The target is a HigA family addiction module antitoxin from an unclassified Pseudomonas.

Target sequence: MSSTQRVDQGLPQNGMPYIHPGEVLREEFMVPAALGPKDLADILGVSEQLIADVVEERCGVTPDLAQHLAGVLKTSADFWNRLQSTYEERKASTGGEASSDGSSGSGA

Starting binder sequence: SDAEEMLEPFKIYILISKAPGGFDKARARRFLERQVSKVKDEKKRKKNKIYVEVLMKVIEEVGLKPGSPEELEIVMERFLKEIQELEKAQ

Here is the predicted structure of the unmutated complex.
């Protein structure tokens, strides 16, 4: 049974939001290198909108994007894939737990 | 526990630290403090700030080097023990 209860209950017990790979890309790679989304997109040969969507955390890092990032940022592709998998696992795990209060939201 | 949940962003930082980048200890603190700053509940945010200080102290004492699973485990165990002692004294 899927959970669709209150969104604010999707946070961990300590109140910190789960870390999206887009935050890591933005804060740990792009900001230190003074790269905007257009700059990185041009270097990678991908659309600027794709990079913007990722760094604004609207979409995740796909395996294809992970390979492009690895070719330029001197990481492995596995680094990005693991960040994405960790984000998805944490979000799915806590989402179920966070909705255990039984509020009326939806069923199935 | 809340202390165990602080270890999740720390584990993510360890993944980040395996990529080329800047100074590990200062970068680790900035990364962890950025996560704490996202916490809207002031009581939780203050508690998490204490956790960051304890974790950074443990990292300094252990001398964590990137990529060592054994050192990571030692840091995590010491952190939890330090928090347990701190909370017992309250």
């Amino acid at each position: 049974m899927s959970s669709t209860q209150r969104v604010d209950q999707g946070l961990p017990q300590n109140g910190m939001p789960y870390i999206h790979p887009g935050e890591v890309l933005r804060e740990e790679f792009m900001v230190p290198a003074a790269l905007g989304p257009k700059d990185l997109a041009d270097i990678l040969g991908v659309s600027e909108q794709l990079i913007a969507d990722v760094v604004e955390e609207r979409c995740g890092v796909t395996p294809d994007l992970a390979q492009h990032l690895a070719g330029v940022l001197k990481t492995s592709a596995d680094f990005w894939n693991r960040l994405q998998s960790t984000y998805e696992e944490r979000k799915a795990s806590t989402g179920g737990e966070a909705s255990s209060d039984g509020s009326s939201g939806s069923g199935a | 526990s809340d202390a165990e949940e602080m270890l999740e962003p720390f584990k993510i930082y360890i993944l980040i630290s395996k990529a080329p980048g800047g100074f590990d200890k200062a970068r680790a603190r900035r990364f962890l403090e950025r996560q704490v700053s996202k916490v809207k509940d002031e009581k939780k945010r203050k508690k998490n700030k204490i956790y960051v200080e304890v974790l950074m102290k443990v990292i300094e004492e252990v001398g964590l080097k990137p990529g060592s699973p054994e050192e990571l485990e030692i840091v995590m165990e010491r952190f939890l023990k330090e928090i347990q002692e701190l909370e017992k004294a309250q």

Every structure and outcome here comes from computation, not from measured binding.

What do the mutations L15F/R34K/V39I do to the starting binder, our baseline?

Prediction: Affinity decreases. Binder Arg34 forms salt bridges with target Glu23 and Glu28, whereas lysine pairs only with Glu27 and sits near the like-charged target Arg26. Two hydrogen bonds to the target backbone also disappear. These losses may outweigh the wider packing of binder Phe15, while Ile39 keeps valine's contacts.

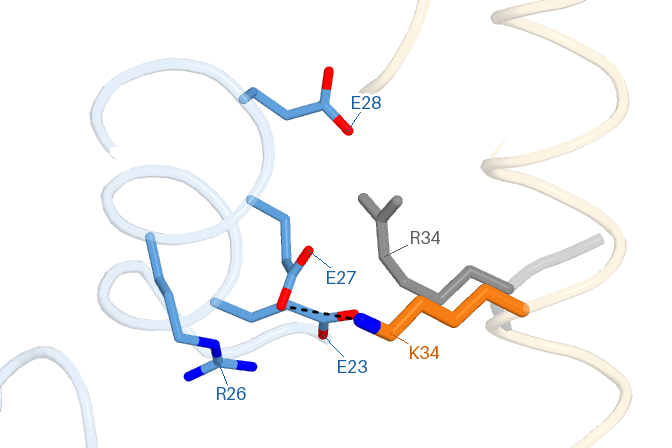
R34K beside target Glu23, Arg26, Glu27 and Glu28, with the old side chain gray, the new one orange and target residues blue. Throughout, dashed lines are the polar contacts of just the one model drawn; the text goes by what most predictions agree on, which may be fewer bonds.

How does the baseline respond to I16V/K38G?

Prediction: Binding is weaker. Binder Ile16 packs against target Val24, Glu28 and Phe79, but the shorter valine reaches only Glu28. Glycine, having no side chain, gives up binder Lys38's salt bridge to target Glu23. Either loss could matter.

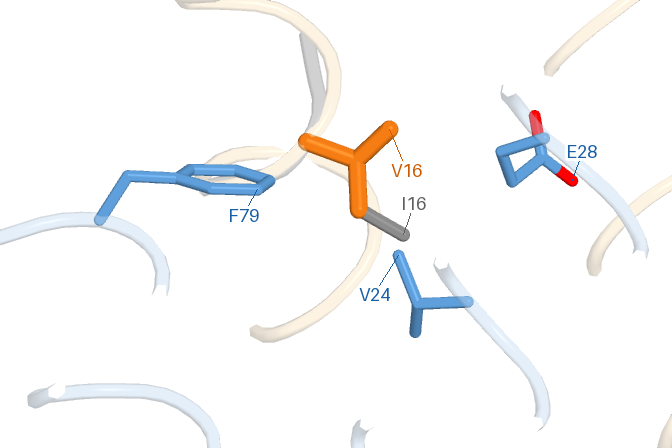
I16V with target Val24, Glu28 and Phe79.

What happens with E5H/F31L?

Prediction: The pair is expected to hurt greatly. Binder Glu5 lies along the target's Pro12–Asn14 loop, hydrogen bonding to the backbone of Gln13 and Asn14; histidine keeps only the Pro12 contact. Meanwhile, leucine loses the hydrophobic packing of binder Phe31 on target Ile19.

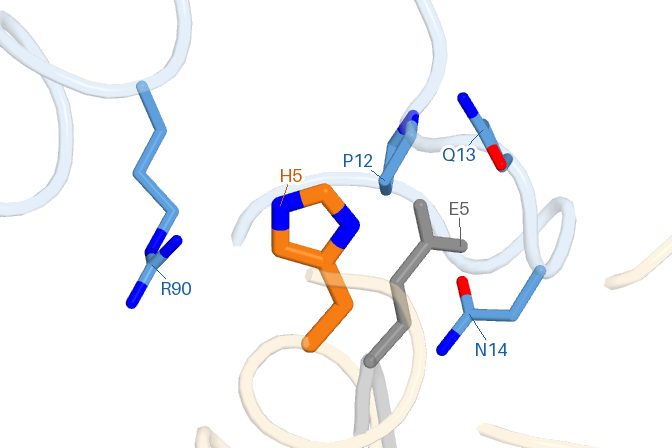
E5H with target Pro12, Gln13 and Asn14.

How does the variant D2E/E5K/V39A fare?

Prediction: Affinity falls, and the binder shifts position. Its residues 2, 5 and 39 all let go of the target loop from Pro12 to Met16, apart from glancing contact. Lysine cannot accept backbone hydrogen bonds as glutamate does, and alanine offers less packing surface than valine.

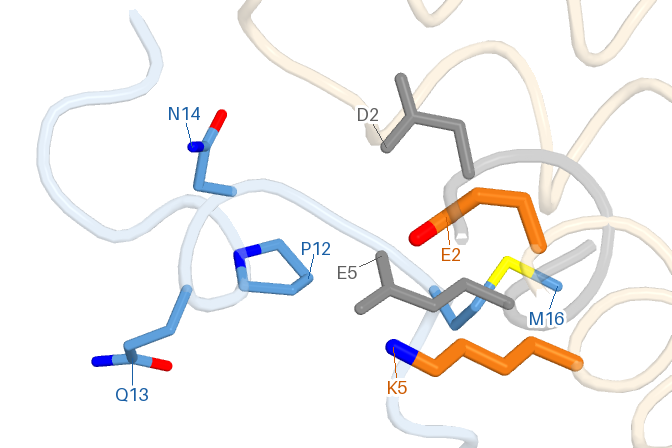
E5K and D2E with target Pro12, Gln13, Asn14 and Met16.

What is the effect of L15Q/R27K/Q35L?

Prediction: The complex is strongly destabilized. Binder Arg27 holds target Glu28 through a salt bridge and a backbone hydrogen bond, and lysine keeps neither. Binder Leu35 packs more widely than glutamine but cannot hydrogen bond to target Glu23. Binder Gln15 still meets target Phe79, now with a polar side chain.

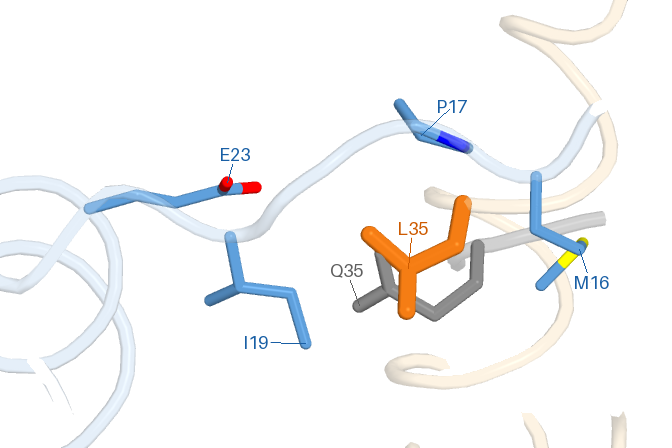
Q35L with target Met16, Pro17, Ile19 and Glu23.

What follows from L15W/V36A?

Prediction: Affinity is essentially unchanged, and the baseline stays. At binder position 15, tryptophan trades leucine's contact with target Phe79 for one with Arg82. Position 36 only grazes target Met16 before and after. Both sites appear to have some latitude.

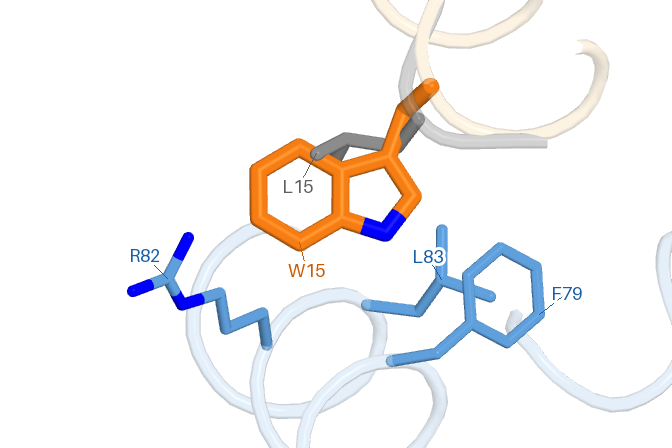
L15W with target Phe79, Arg82 and Leu83.

How does R34K/Q35K compare with the baseline?

Prediction: Binding is much weaker. Binder Lys35 gains salt bridges to target Glu23 and Glu27, but Lys34 again loses arginine's links to Glu23 and Glu28, and binder Arg27 loses its backbone hydrogen bond. Charge alone seems insufficient here; arginine's broad tip may suit these carboxylates better.

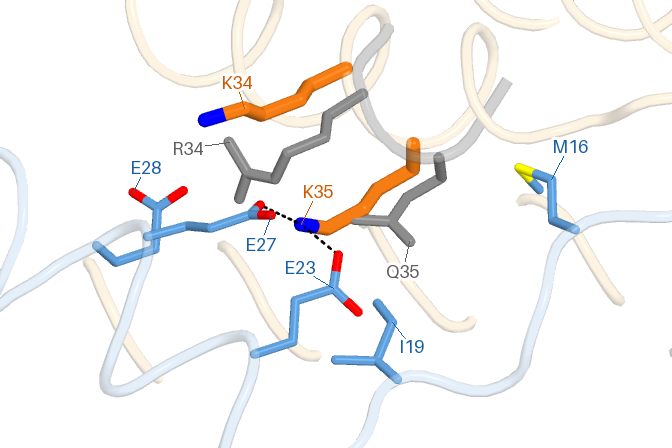
Q35K and R34K with target Ile19, Glu23, Glu27 and Glu28.

What does F31M/R34E/V36R do?

Prediction: Affinity drops sharply, and no reliable binding arrangement emerges, so new contacts cannot be read. Plausibly, binder Glu34 is repelled by the target glutamates that arginine paired with, though the other mutations may contribute.

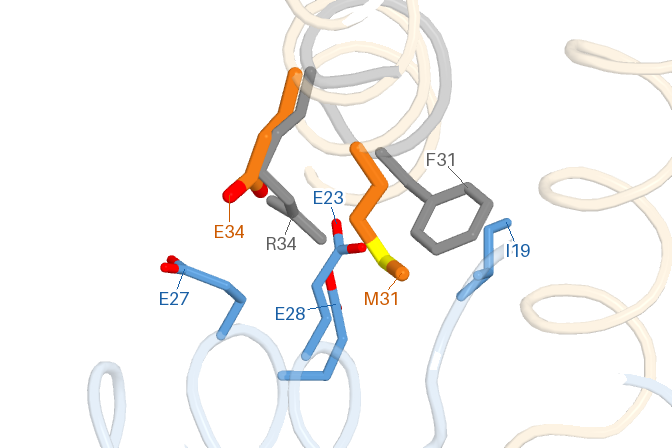
R34E and F31M, overlaid on the baseline's pose, with target Ile19, Glu23, Glu27 and Glu28.

Does G67A/P69A change the picture?

Prediction: Binding stays about the same, so the baseline stands. Neither binder position, one in a loop and one in the fourth helix, touches the target consistently with either residue.

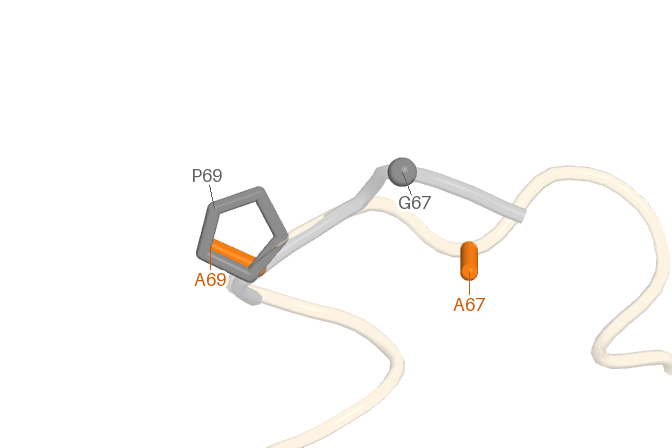
G67A and P69A, with the old binder overlaid on the new pose and no target residue near enough to draw.

What comes of D2E/P20L?

Prediction: Affinity increases, and this variant becomes the baseline. The longer binder Glu2 reaches target Gln13 as well as Asn14. Binder Leu20 leaves proline's partner, target Lys74, to pack on Phe29, while binder Ala19 moves from Phe29 to Phe79. Covering both aromatic rings may help, but the two mutations are not separated.

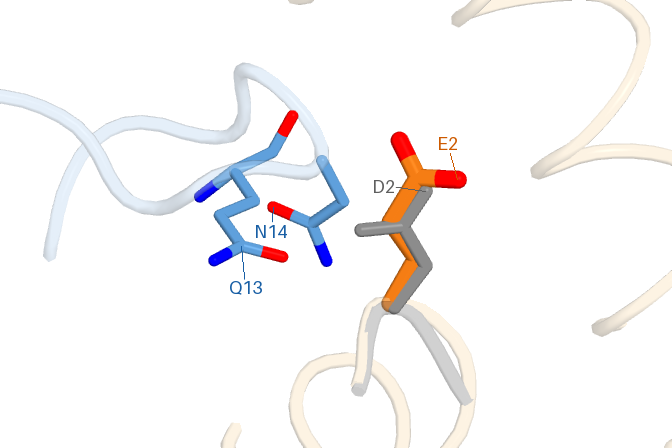
D2E with target Gln13 and Asn14.

How does the new baseline take P9H/I16L/R27T?

Prediction: These mutations destabilize the complex. Binder His9 adds packing and a hydrogen bond to the backbone of target Pro17, and Leu16 exchanges target Val24 for Phe29. However, the short, uncharged Thr27 abandons target Glu28, and binder Ala19 loses Phe79, which may cancel the gains.

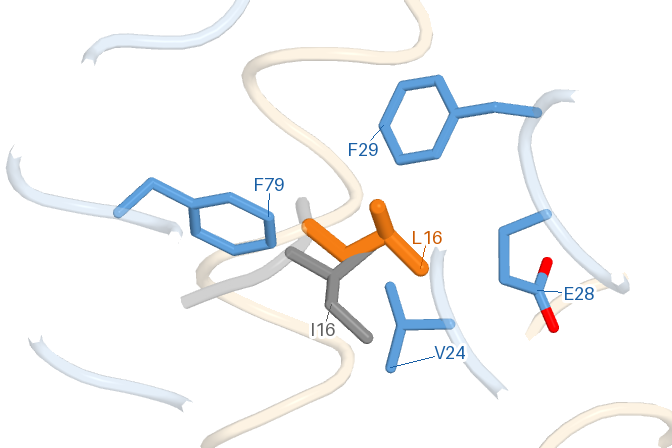
I16L with target Val24, Glu28, Phe29 and Phe79.

What about E8L/Q35K/K47E?

Prediction: Affinity falls steeply. Binder Leu8 still packs on target Arg90, though without a complementary charge. Binder Lys35 gains a salt bridge to target Glu23 and a backbone hydrogen bond to Pro17, and position 47 stays clear of the target. The contacts do not explain so large a drop.

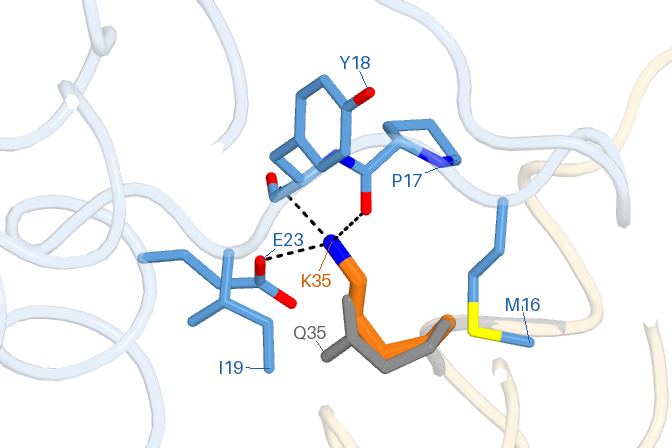
Q35K, with the old binder overlaid on the new pose, beside target Met16, Pro17, Ile19 and Glu23.

Where does E5V/I12K lead?

Prediction: Binding weakens. Binder Val5 loses all of glutamate's hold on the target's Pro12–Asn14 loop, and nearby Glu2 detaches too. Binder Lys12 keeps target Ile19 and swaps Thr86 for Leu83, placing a charge among hydrophobic residues, probably at a cost.

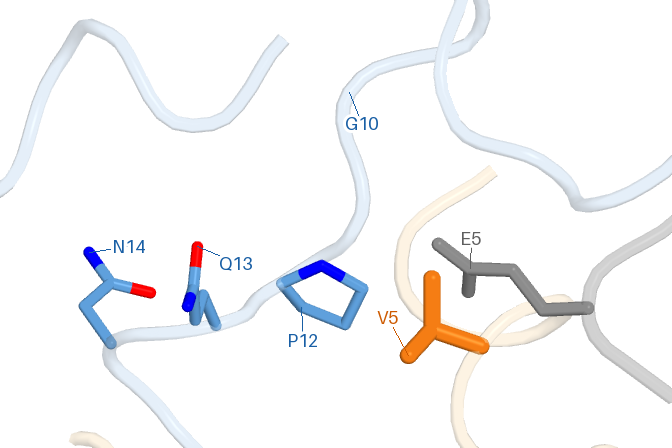
E5V with target Pro12, Gln13 and Asn14.

What is the result of Q35N/K88A?

Prediction: Affinity decreases. One methylene shorter than glutamine, binder Asn35 retains target Ile19 but loses Met16 and the hydrogen bond to Glu23. Binder position 88 makes no lasting contact, so the shortened reach is the likelier cause.

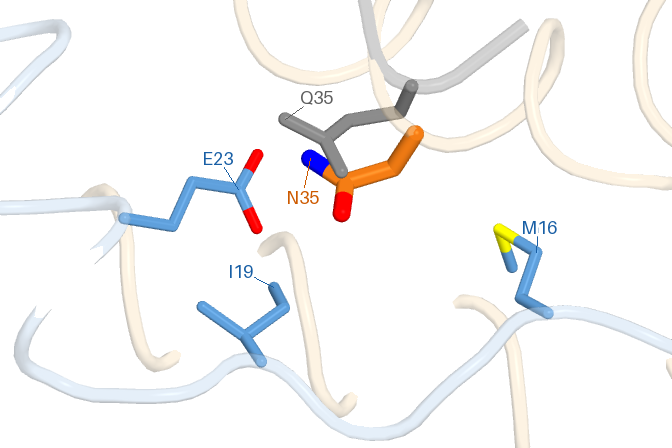
Q35N with target Met16, Ile19 and Glu23.

How does E5I/R27M perform?

Prediction: This pair is expected to hurt. Binder Ile5 preserves the packing on target Pro12, Gln13 and Asn14 but has no polar group for the backbone hydrogen bonds. Binder Met27 merely brushes target Glu28. Hydrophobic bulk seems a poor substitute for these polar links.

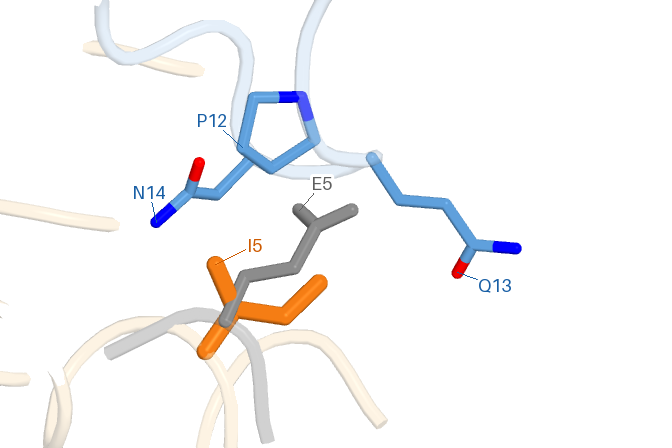
E5I with target Pro12, Gln13 and Asn14.

What happens with E8D/P9S/L15M?

Prediction: Affinity rises, making this variant the baseline. Binder Glu8 only packs on target Arg90 in the preceding baseline, whereas Asp8 adds a salt bridge and a backbone hydrogen bond. Flexible Met15 moves from target Phe79 to Arg82 and Leu83, and Ser9 remains peripheral. The Arg90 pairing is a plausible contributor, though no mutation is tested alone.

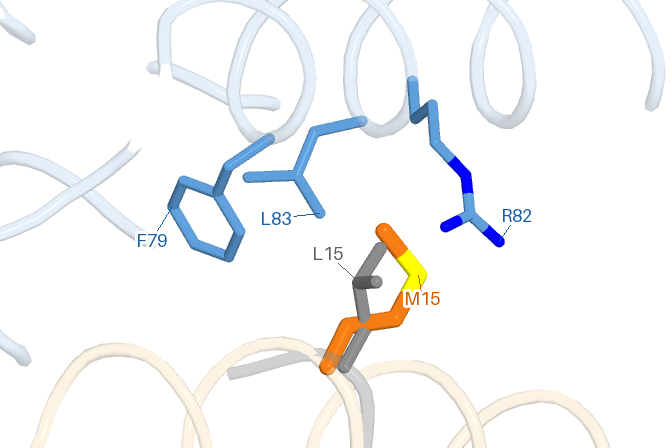
L15M with target Phe79, Arg82 and Leu83.

How does this baseline respond to D8E/I16A/F31L?

Prediction: The complex is greatly destabilized. Binder Glu8 reverts to simple packing on target Arg90, Ala16 loses target Val24 and Glu28, and Leu31 scarcely reaches target Ile19. New salt bridges from binder Arg30 and Arg34 apparently cannot compensate.

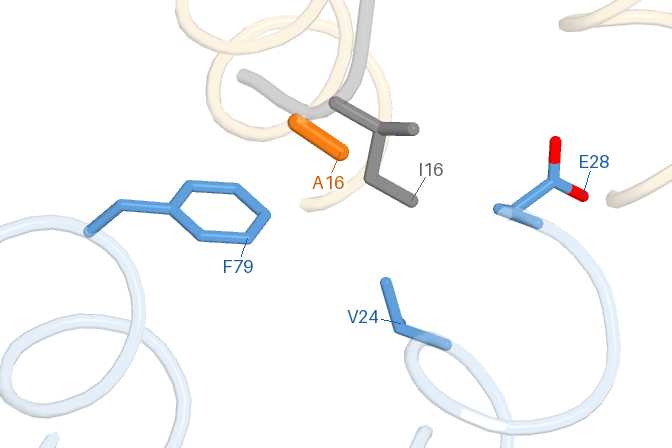
I16A with target Val24, Glu28 and Phe79.

What does I12V/K49E/I59V bring?

Prediction: Binding is weaker. Binder Val12 still packs on target Ile19, and positions 49 and 59 lie off the interface. Binder Asn48 loses its hydrogen bond to the backbone of target Asn14, while packing nearby is reshuffled. The contacts give no clear cause.

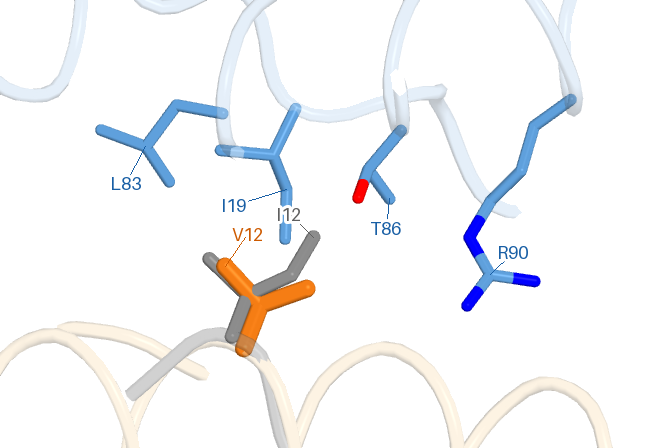
I12V with target Ile19, Leu83, Thr86 and Arg90.

The best design overall carries D2E/E8D/P9S/L15M/P20L, and its predicted binding is much stronger than the starting binder's.

Final sequence: SEAEEMLDSFKIYIMISKALGGFDKARARRFLERQVSKVKDEKKRKKNKIYVEVLMKVIEEVGLKPGSPEELEIVMERFLKEIQELEKAQ

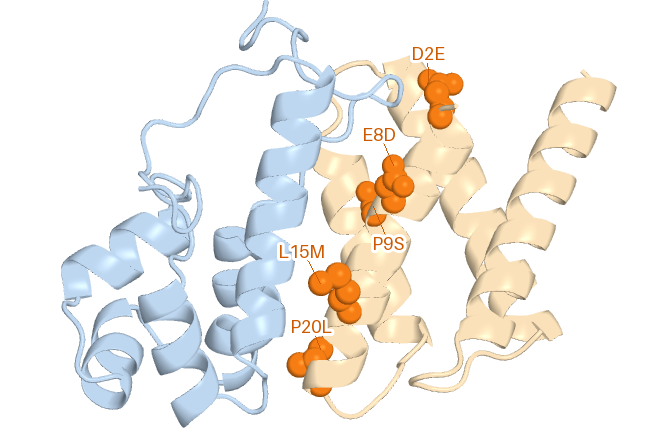
The whole final complex, with the target pale blue, the binder pale orange and side chains that differ from the start as orange spheres.

The predictions favor a binder with a hydrophobic center and well-fitted polar edges, although mutations always come in groups, leaving individual roles inferred. At the center, binder Ile12 and Phe31 cover target Ile19, Ile16 fills the space by Val24 and Phe79, and Leu20 meets Phe29. Position 15 is more accommodating, with methionine against target Arg82 and Leu83.

The target's Pro12–Asn14 loop favors hydrogen bonds to its backbone, supplied by binder Glu5, Lys44 and Asn48, with Glu2 packing alongside. Target Glu23 and Glu28 call for long basic or polar partners: binder Arg27, Arg34, Gln35 and Lys38. Target Arg90 pairs well with binder Asp8.

Avoid shrinking binder positions 12, 16 or 31, replacing Glu5 or Gln35, or exchanging Arg27 or Arg34, even for lysine. Every variant that does so has lower predicted affinity, including those that gain contacts.